Target, a HesB/YadR/YfhF family protein from Bacillaceae: MTIKIDQEAFKWFEREFDTPKPFHIRLYPQYAGFGDKNKGYSLAFSLETPAIAAEQQIIDGITFYVESNDTWFFNETDVEIKYSDTAGEIFTKYNEHH

Starting antibody Fv, numbered sequentially along its heavy (H:) and light (L:) chains: VH: QVQLVQSGAEVRKPGASTKVSCKASGYTFTSYNMHWVRQAPGQGLEWMGIIYLYNGRKTYAQKLQGRVTMTRDTSTSTVYMELSSLRSEDTAVYYCARVLSPDPEFPFVLAYWGQGTLVTVSS VL: QSVLTQPSSVSGTPGQRVTISCSGSSSYIGRIDVNWYQQLPGTAPKLLIYGNDERPSGVPDRFSGSKSGTSASLAISGLQSEDEADYYCAARNGYVNRGVFGGGTKLTVL

In silico complex, binder last:
């Protein structure tokens, strides 16, 4: 699996976390909720120092990483984090390898 | 039964810090995450952050990043919220609130609330 | 203001049905469950609805919640004078796990 952050999404992370570099952003699965029958997990981000990273990408003083215990969520996919100018928000894409 | 008992009201000067405690009882303390929420006089609820009690991990509201610190003491079943560099707009009732379920599927369902702690910031 | 938008006030008479709306971006309501809280004057908030439409034990069935797209709604049927309170919707940002409350709606029972 790989982590790809496009340039505009990277700027969104700089604004959102607003903390002195260097710092670490954990990519992790979180549950989407019970009430709408959605049983799936979705990608989330938090400001955390790695314990045991399985994959990481370092861009301009920010480390984006996945913990080894979370690799099950990605299931042999690549993750792209992109930015929608229209929505003014980031969004994620998963690209299957196999 | 779940109980969350908070420390008493405080008066602080601008630039000082405050540390509010929330003592939990009636459940397995480390199994449930704790949130802090504040409410300025005449205003709505403002989420401040969460502390994950199993491992001590925290996530704070963006506007409070750098000024707020949440800690836990598992030996006394107590969580703490410390807010530094106080300003008059930090005058509020501060609540601790426990999640409904240990299930990570319900991270922001605040089922049990402390009684609130008024912190007044005045010169 | 808040990223979750509620009307500042609503009113009704006993026995009526009232609704309180909560709207937000796809990052909040479109992606993540909405919860509702009731706050009676001078008291701590109380969980009223979670998971868009679930009632915790002890909440009467005249309270109901729903979500469609980026809008959520709390409905109160059979309105009673003790329902006079402030009501808040709440959600989290689905990307960064930060909570948010709507601005609150004051319900007046006439």
């Amino acid at each position: 699996m790989t982590i790809k952050i496009d340039q505009e999404a990277f700027k969104w992370f700089e604004r959102e976390f607003d903390t002195p570099k260097p710092f670490h952003i954990r990519l992790y699965p979180q549950y989407a909720g019970f009430g709408d029958k959605n049983k799936g997990y979705s990608l989330a981000f938090s400001l955390e120092t790695p314990a045991i990273a399985a994959e990481q990408q370092i861009i301009d003083g920010i480390t984006f990483y996945v913990e080894s215990n979370d690799t099950w969520f990605f299931n042999e996919t690549d993750v792209e984090i992109k930015y929608s100018d229209t929505a003014g928000e980031i969004f994620t894409k998963y690209n299957e390898h196999h | 039964q779940v109980q969350l008992v908070q420390s008493g009201a405080e008066v602080r000067k601008p630039g000082a810090s405050t540390k509010v405690s929330c003592k939990a009882s009636g459940y397995t303390f480390t199994s449930y995450n704790m949130h802090w929420v504040r409410q300025a006089p005449g205003q709505g609820l403002e989420w401040m952050g969460i502390i994950y009690l199993y491992n001590g991990r925290k996530t704070y509201a963006q506007k409070l990043q750098g000024r707020v610190t949440m800690t836990r003491d598992t030996s006394t079943s107590t969580v703490y919220m410390e807010l530094s560099s106080l300003r008059s707009e930090d005058t509020a009732v501060y609540y601790c609130a426990r999640v409904l379920s240990p299930d990570p599927e319900f991270p922001f369902v605040l089922a049990y609330w402390g009684q609130g702690t008024l912190v007044t910031v005045s010169s | 203001q808040s990223v979750l938008t509620q009307p500042s006030s609503v009113s009704g008479t006993p026995g009526q049905r009232v609704t309180i709306s909560c709207s937000g971006s796809s990052s909040y309501i479109g992606r993540i469950d909405v919860n509702w809280y009731q706050q009676l004057p001078g008291t701590a908030p109380k969980l009223l609805i979670y998971g868009n439409d679930e009632r915790p034990s002890g909440v009467p069935d005249r309270f109901s919640g729903s979500k469609s797209g980026t809008s959520a709604s709390l409905a109160i049927s059979g309105l009673q004078s003790e329902d006079e309170a402030d009501y808040y919707c709440a959600a989290r940002n689905g990307y960064v796990n930060r909570g948010v409350f709507g601005g609150g709606t004051k319900l007046t029972v006439l």

All structures and binding effects described here are computed, and none has been measured.

## Step 1: L:Asp33

Swapping L:aspartate 33 to histidine in CDR-L1 reduces predicted binding. The aspartate rests against the target's Gly33 and hydrogen-bonds to its Phe34 backbone (residues without a prefix are always the target's). Histidine removes a negative charge near Asp36, but the variant cannot be placed reliably, so the hydrogen bond may matter more than the repulsion.

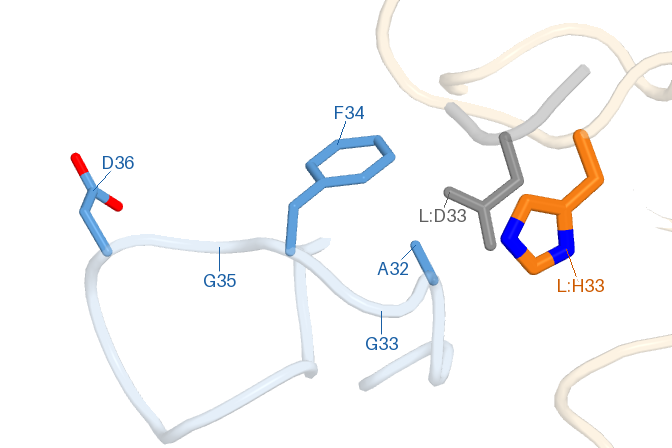
L:Asp33 to histidine beside Gly33, Phe34 and Asp36, with the old side chain gray, the new one orange and target residues blue. Dashes in these pictures mark polar contacts in a single prediction; only those that persist from model to model count as bonds in the text.

## Step 2: H:Pro107 and L:Gly94

H:proline 107 to glutamate, together with L:glycine 94 to tyrosine, improves predicted binding. Neither residue at H:107, in CDR-H3, holds a steady target contact. In CDR-L3, the glycine's backbone hydrogen bond to Gln30 gives way to a tyrosine that only grazes Gln30, Ser42 and Leu43, and the pose shifts. These contacts do not explain the gain. Both swaps enter the working design.

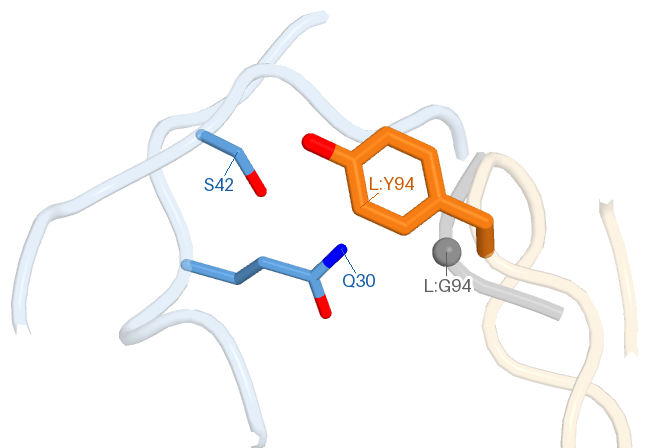
L:Gly94 to tyrosine, with Gln30 and Ser42.

## Step 3: H:Tyr54

With H:tyrosine 54 changed to aspartate, predicted binding is essentially unchanged. Neither side chain engages the target steadily from this CDR-H2 site, which may be why such different chemistry is tolerated. The tyrosine stays.

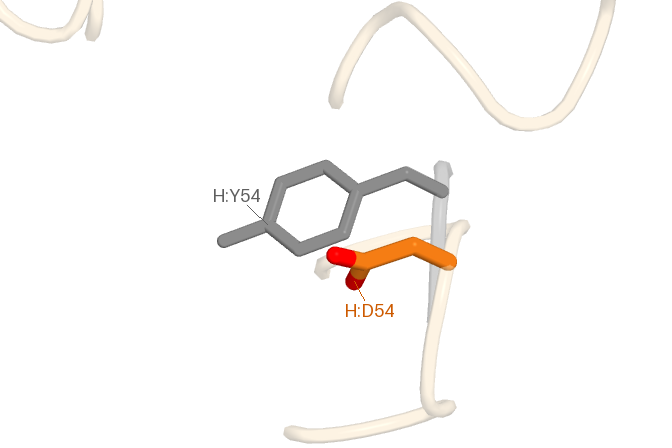
H:Tyr54 to aspartate, with no target residue close enough to draw.

## Step 4: H:Arg57 and L:Tyr28

This step takes H:arginine 57 to tyrosine and L:tyrosine 28 to threonine, and predicted affinity is lower. The CDR-H2 arginine lies against Glu48 and forms a salt bridge with it, despite the like charge of Arg26 nearby. L:Tyr28, in CDR-L1, merely brushes Glu16. The variant has no dependable pose. Losing the charge pair is a plausible cause, though either swap could contribute, and both are dropped.

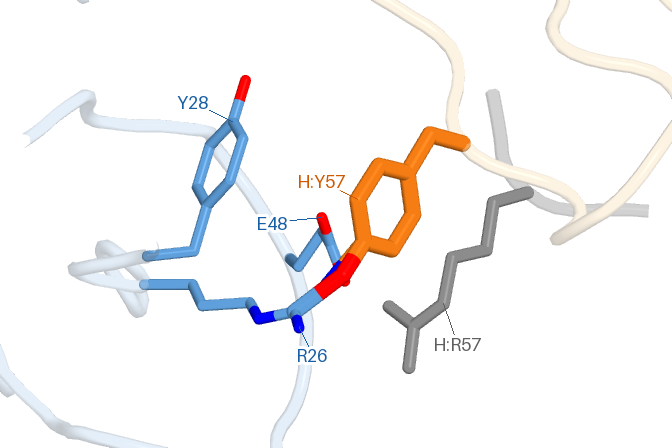
H:Arg57 to tyrosine, with Arg26, Tyr28 and Glu48.

## Step 5: H:Glu105

Predicted binding is reduced when H:glutamate 105 goes to aspartate. The glutamate packs against Tyr31 from CDR-H3. Aspartate keeps the charge but is one carbon shorter, so reach may be what counts, although the new pose is too uncertain to confirm this. The glutamate remains.

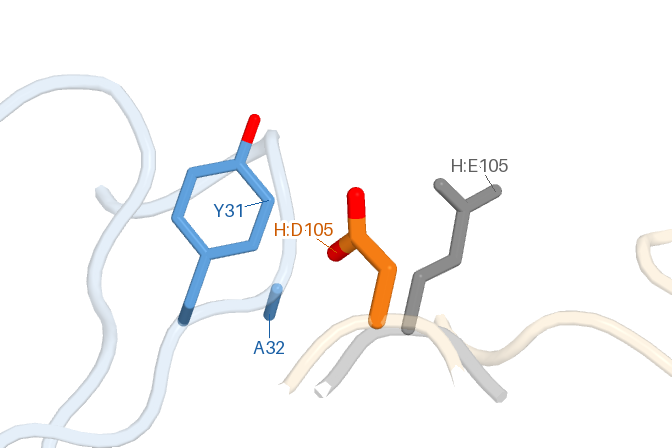
H:Glu105 to aspartate, with Tyr31 and Ala32.

## Step 6: L:Asn97

Changing L:asparagine 97 to proline gives higher predicted affinity. By now the asparagine only skims Tyr28 and Phe45, and proline does the same. The pose shifts, however, and L:Tyr94 gains packing against Phe34. Proline restricts the backbone, so it may hold CDR-L3 in a shape that serves its neighbors. It joins the working design.

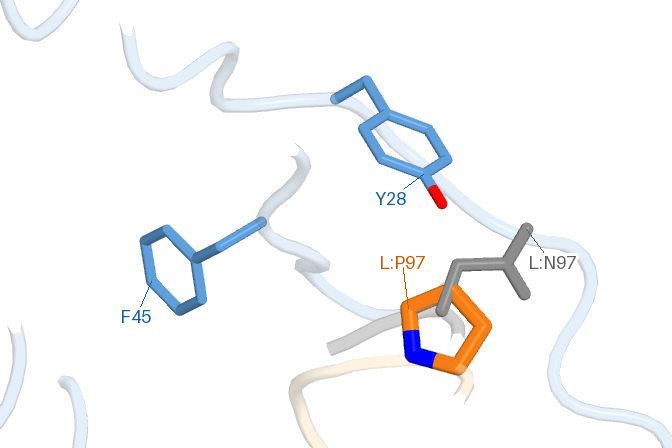
L:Asn97 to proline, with Tyr28 and Phe45.

## Step 7: L:Arg92

The swap of L:arginine 92 to tyrosine lowers predicted affinity. The CDR-L3 arginine hydrogen-bonds to Gln30, whereas tyrosine finds no lasting contact. As the pose moves, L:Pro97 settles against Ala44, but H:Arg57 loses its salt bridge to Glu48. A long, flexible hydrogen-bond donor seems to suit the site, and arginine is retained.

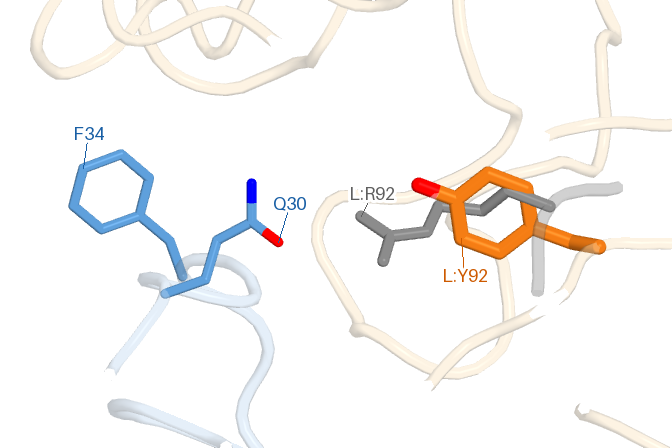
L:Arg92 to tyrosine, with Gln30 and Phe34.

## Step 8: L:Asn93 and L:Tyr94

Pairing L:asparagine 93 to glycine with L:tyrosine 94 to glutamate greatly improves predicted binding. L:93 has no steady target contact before or after. Glutamate keeps the tyrosine's current backbone hydrogen bond to Gln30 and its packing on Phe34, but leaves Ser42.

Elsewhere, L:Arg31 gains packing against Phe34, L:Val96 against Trp12 and L:Pro97 against Ala44, while H:Pro104 loses Tyr31. The loop may be seating itself better, though this step cannot say which swap is responsible. Both are carried forward.

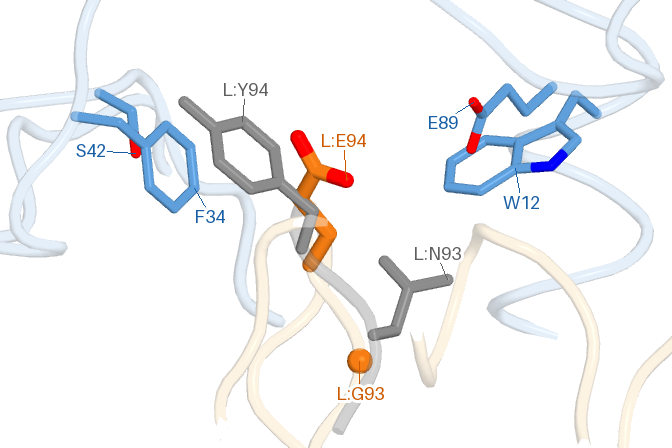
L:Tyr94 to glutamate and L:Asn93 to glycine, with Trp12, Phe34, Ser42 and Glu89.

## Step 9: H:Arg57

Taking H:arginine 57 to lysine leaves predicted affinity about the same. Lysine preserves the packing and salt bridge with Glu48, still near Arg26, which suggests that either long, positive side chain will serve. In the framework, H:Gln62 gains contacts with Arg15 and Glu16 while H:Gln65 loses Leu47. The working design keeps arginine.

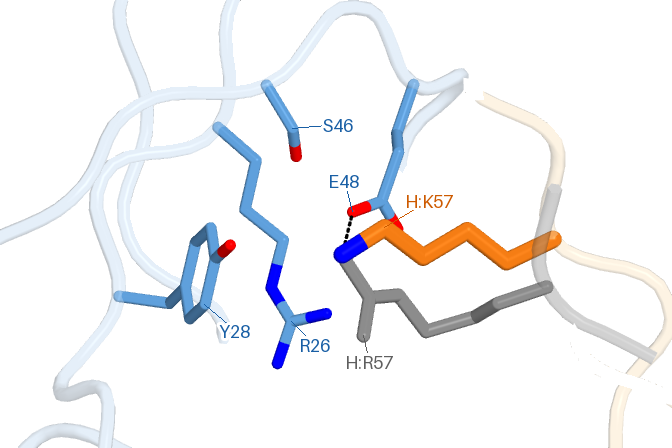
H:Arg57 to lysine, with Arg26, Tyr28, Ser46 and Glu48.

## Step 10: L:Val96

Predicted affinity is much lower after swapping L:valine 96 to methionine. From CDR-L3, valine nestles against the helical residues Trp12, Glu16 and Phe17. Methionine keeps the last two but loses Trp12, and the L:Ser27 hydrogen bond to Glu89 also disappears. Both side chains are hydrophobic, so the compact, branched shape probably matters. Valine stays.

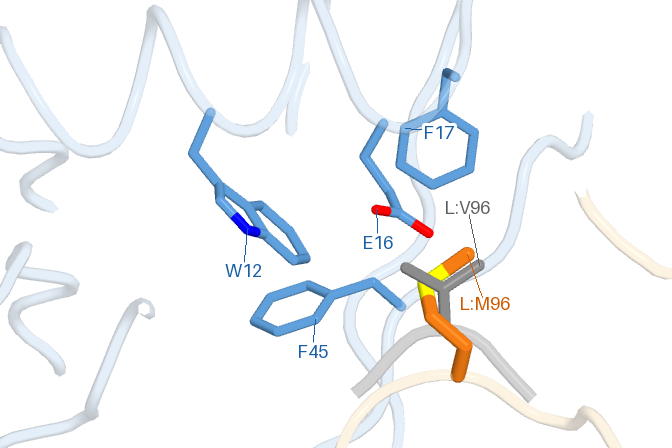
L:Val96 to methionine, with Trp12, Glu16, Phe17 and Phe45.

## Step 11: L:Tyr95 and L:Pro97

Two swaps, L:tyrosine 95 to aspartate and L:proline 97 to aspartate, sharply reduce predicted binding. The tyrosine pairs backbone to backbone with Phe45, packs against Phe45 and Ile90, and hydrogen-bonds to the Ile90 backbone. The proline sits on Ala44. No reliable pose emerges for the variant, plausibly because these nonpolar strand residues offer little to offset stripping water from two carboxylates. Neither swap is kept.

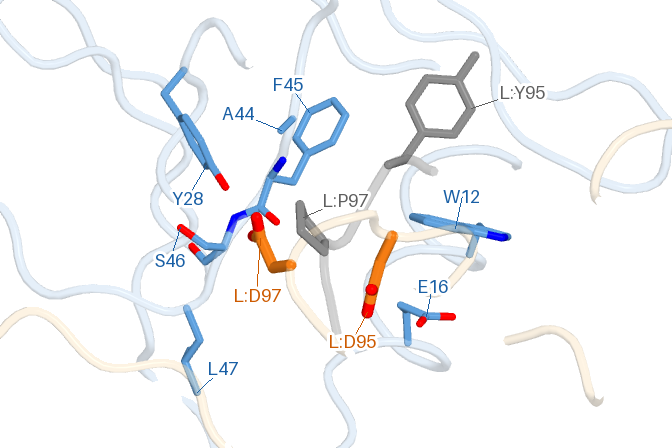
L:Tyr95 and L:Pro97 to aspartate, laid onto the earlier pose near Ala44 and Phe45.

## Step 12: L:Arg31

Swapping L:arginine 31 to phenylalanine in CDR-L1 leaves predicted binding roughly unchanged. Arginine packs on Phe34 and forms a salt bridge with Asp36; the new ring lies against Gln30 and Ala32 instead. L:Arg92 gains a hydrogen bond to the Tyr31 backbone, and L:Glu94 loses Phe34. The gains and losses appear to cancel, and the swap is set aside.

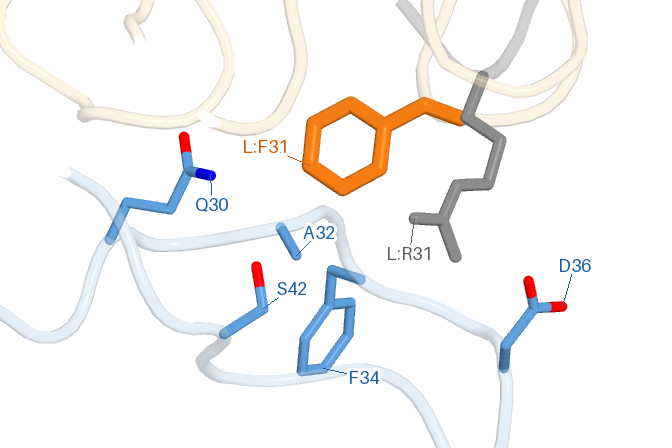
L:Arg31 to phenylalanine, with Gln30, Ala32, Phe34 and Asp36.

## Step 13: L:Arg31

With L:arginine 31 to lysine, predicted affinity holds about level. Lysine retains the Phe34 packing without the Asp36 salt bridge, and H:Gln62 picks up a hydrogen bond to the Arg15 backbone. Together with the phenylalanine result, this suggests the bridge is dispensable. Arginine remains.

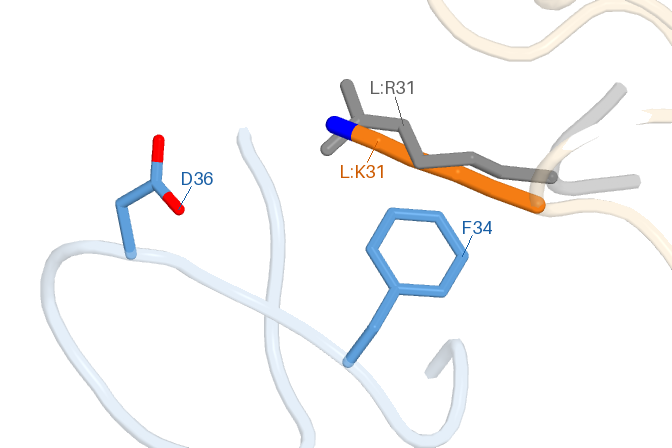
L:Arg31 to lysine, with Phe34 and Asp36.

## Step 14: H:Arg57 and L:Arg98

Combining H:arginine 57 to aspartate with L:arginine 98 to asparagine makes predicted affinity far lower. H:Arg57 pairs with Glu48, while L:Arg98, in CDR-L3, hydrogen-bonds to the Glu16 backbone and packs on Phe17. The variant's placement is uncertain. Aspartate would be expected to repel Glu48, and asparagine may be too short to replace arginine, but the effects cannot be separated. Both arginines stay.

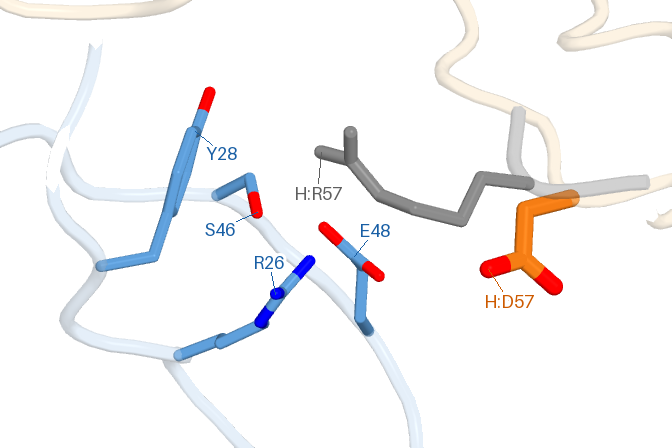
H:Arg57 to aspartate, laid onto the earlier pose near Arg26 and Glu48.

## Step 15: L:Arg31 and L:Arg98

Predicted binding is strongly reduced by L:arginine 31 to leucine plus L:arginine 98 to phenylalanine. The arginines contact Phe34 and Asp36, and Glu16 and Phe17, respectively; their replacements yield no trustworthy pose. Since L:31 tolerates other swaps, suspicion falls on L:98, where phenylalanine cannot donate a side-chain hydrogen bond, though leucine is untested alone. The pair is discarded.

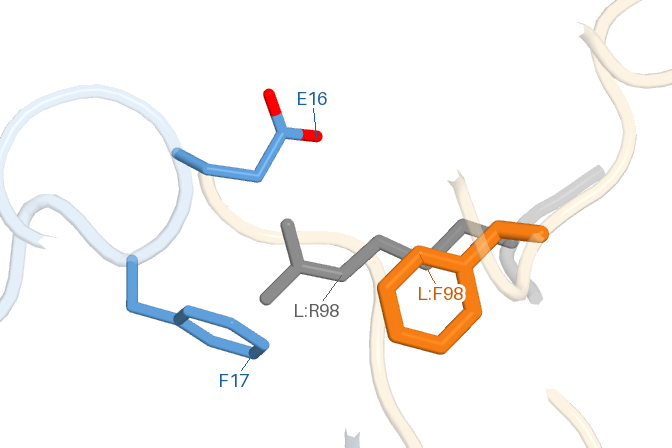
L:Arg98 to phenylalanine, laid onto the earlier pose near Glu16 and Phe17.

## Step 16: H:Arg57 and L:Pro97

When H:arginine 57 to lysine accompanies L:proline 97 to phenylalanine, predicted affinity is lower. Lysine again holds Glu48, and H:Gln62 bonds to the Arg15 backbone. Phenylalanine gives up proline's packing on Ala44 and only brushes Phe45. Because lysine alone is neutral in effect, phenylalanine is the likely cause, perhaps through its bulk or a looser backbone. Neither is adopted.

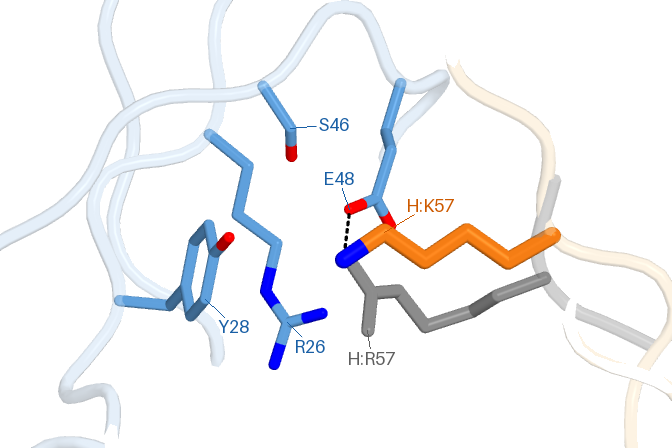
H:Arg57 to lysine, with Arg26, Tyr28, Ser46 and Glu48.

## Step 17: L:Glu94 and L:Tyr95

Swapping L:glutamate 94 to leucine and L:tyrosine 95 to methionine reduces predicted binding. Leucine loses the Gln30 hydrogen bond and Phe34 packing, and scarcely reaches Glu89. Methionine keeps the backbone pairing with Phe45 and packs against Trp12, Phe45 and Ile90, but lacks the hydrogen bond to Ile90.

H:Thr59 and L:Val96 gain packing on Glu48 and Phe45, respectively, while L:Ile32 loses Phe34. The added packing apparently fails to cover the lost hydrogen bonds, and the working design stands.

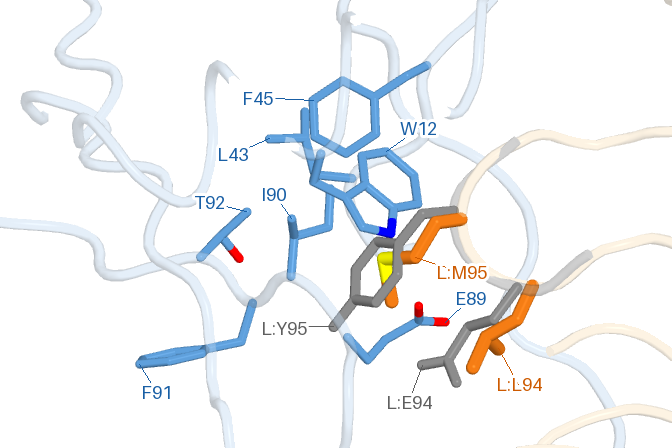
L:Tyr95 to methionine and L:Glu94 to leucine, with Trp12, Phe45, Glu89 and Ile90.

## Step 18: L:Glu94

Changing L:glutamate 94 to tyrosine improves predicted binding, and the swap is kept. Tyrosine preserves the backbone hydrogen bond to Gln30 and both packs against and hydrogen-bonds to Ser42. L:Arg31 gains a salt bridge to Glu89, although L:31, L:32 and L:94 all stop packing on Phe34.

The working design now differs from that of step 6 only by L:Gly93. This points to the glycine as the source of step 8's gain, perhaps because it lets the loop adopt otherwise strained backbone angles.

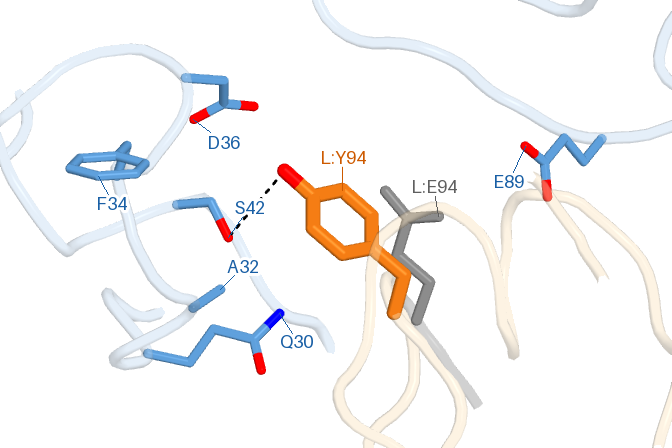
L:Glu94 to tyrosine, with Gln30, Phe34, Ser42 and Glu89.

## What this target wants

The best design overall comes from step 18 and carries H:Glu107, L:Gly93, L:Tyr94 and L:Pro97. Its modelled interface is confident, and its predicted affinity is much higher than at the start.

Final sequences: VH: QVQLVQSGAEVRKPGASTKVSCKASGYTFTSYNMHWVRQAPGQGLEWMGIIYLYNGRKTYAQKLQGRVTMTRDTSTSTVYMELSSLRSEDTAVYYCARVLSPDPEFEFVLAYWGQGTLVTVSS VL: QSVLTQPSSVSGTPGQRVTISCSGSSSYIGRIDVNWYQQLPGTAPKLLIYGNDERPSGVPDRFSGSKSGTSASLAISGLQSEDEADYYCAARGYYVPRGVFGGGTKLTVL

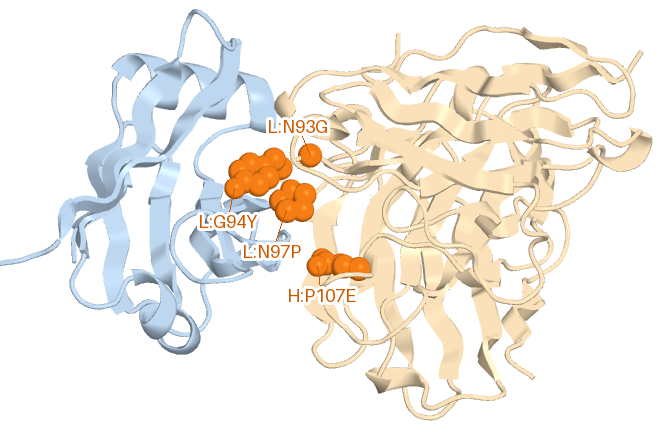
The final complex, with the target pale blue, the binder pale orange and side chains that differ from the start as orange spheres.

The predictions favor an interface built around CDR-L3. They prefer arginine at L:92 to bond with Gln30, tyrosine at L:94 against Ser42, tyrosine at L:95 along Phe45 and Ile90, and compact valine at L:96 against Trp12 and Phe17. Glycine at L:93 and proline at L:97 probably help by shaping the loop. L:Arg98 complements Glu16, though it is only ever swapped alongside another residue.

Around that core, the models favor arginine or lysine at H:57 facing Glu48, the reach of H:Glu105 toward Tyr31, and aspartate over histidine at L:33. L:Ser27 and L:Arg31 engage Glu89, but L:31 tolerates some variety, as does H:54. The predictions argue against longer or bulkier side chains at L:96 and L:97, a pair of acids facing the nonpolar strand residues, and removing the positive charges opposite Glu48 and Glu16.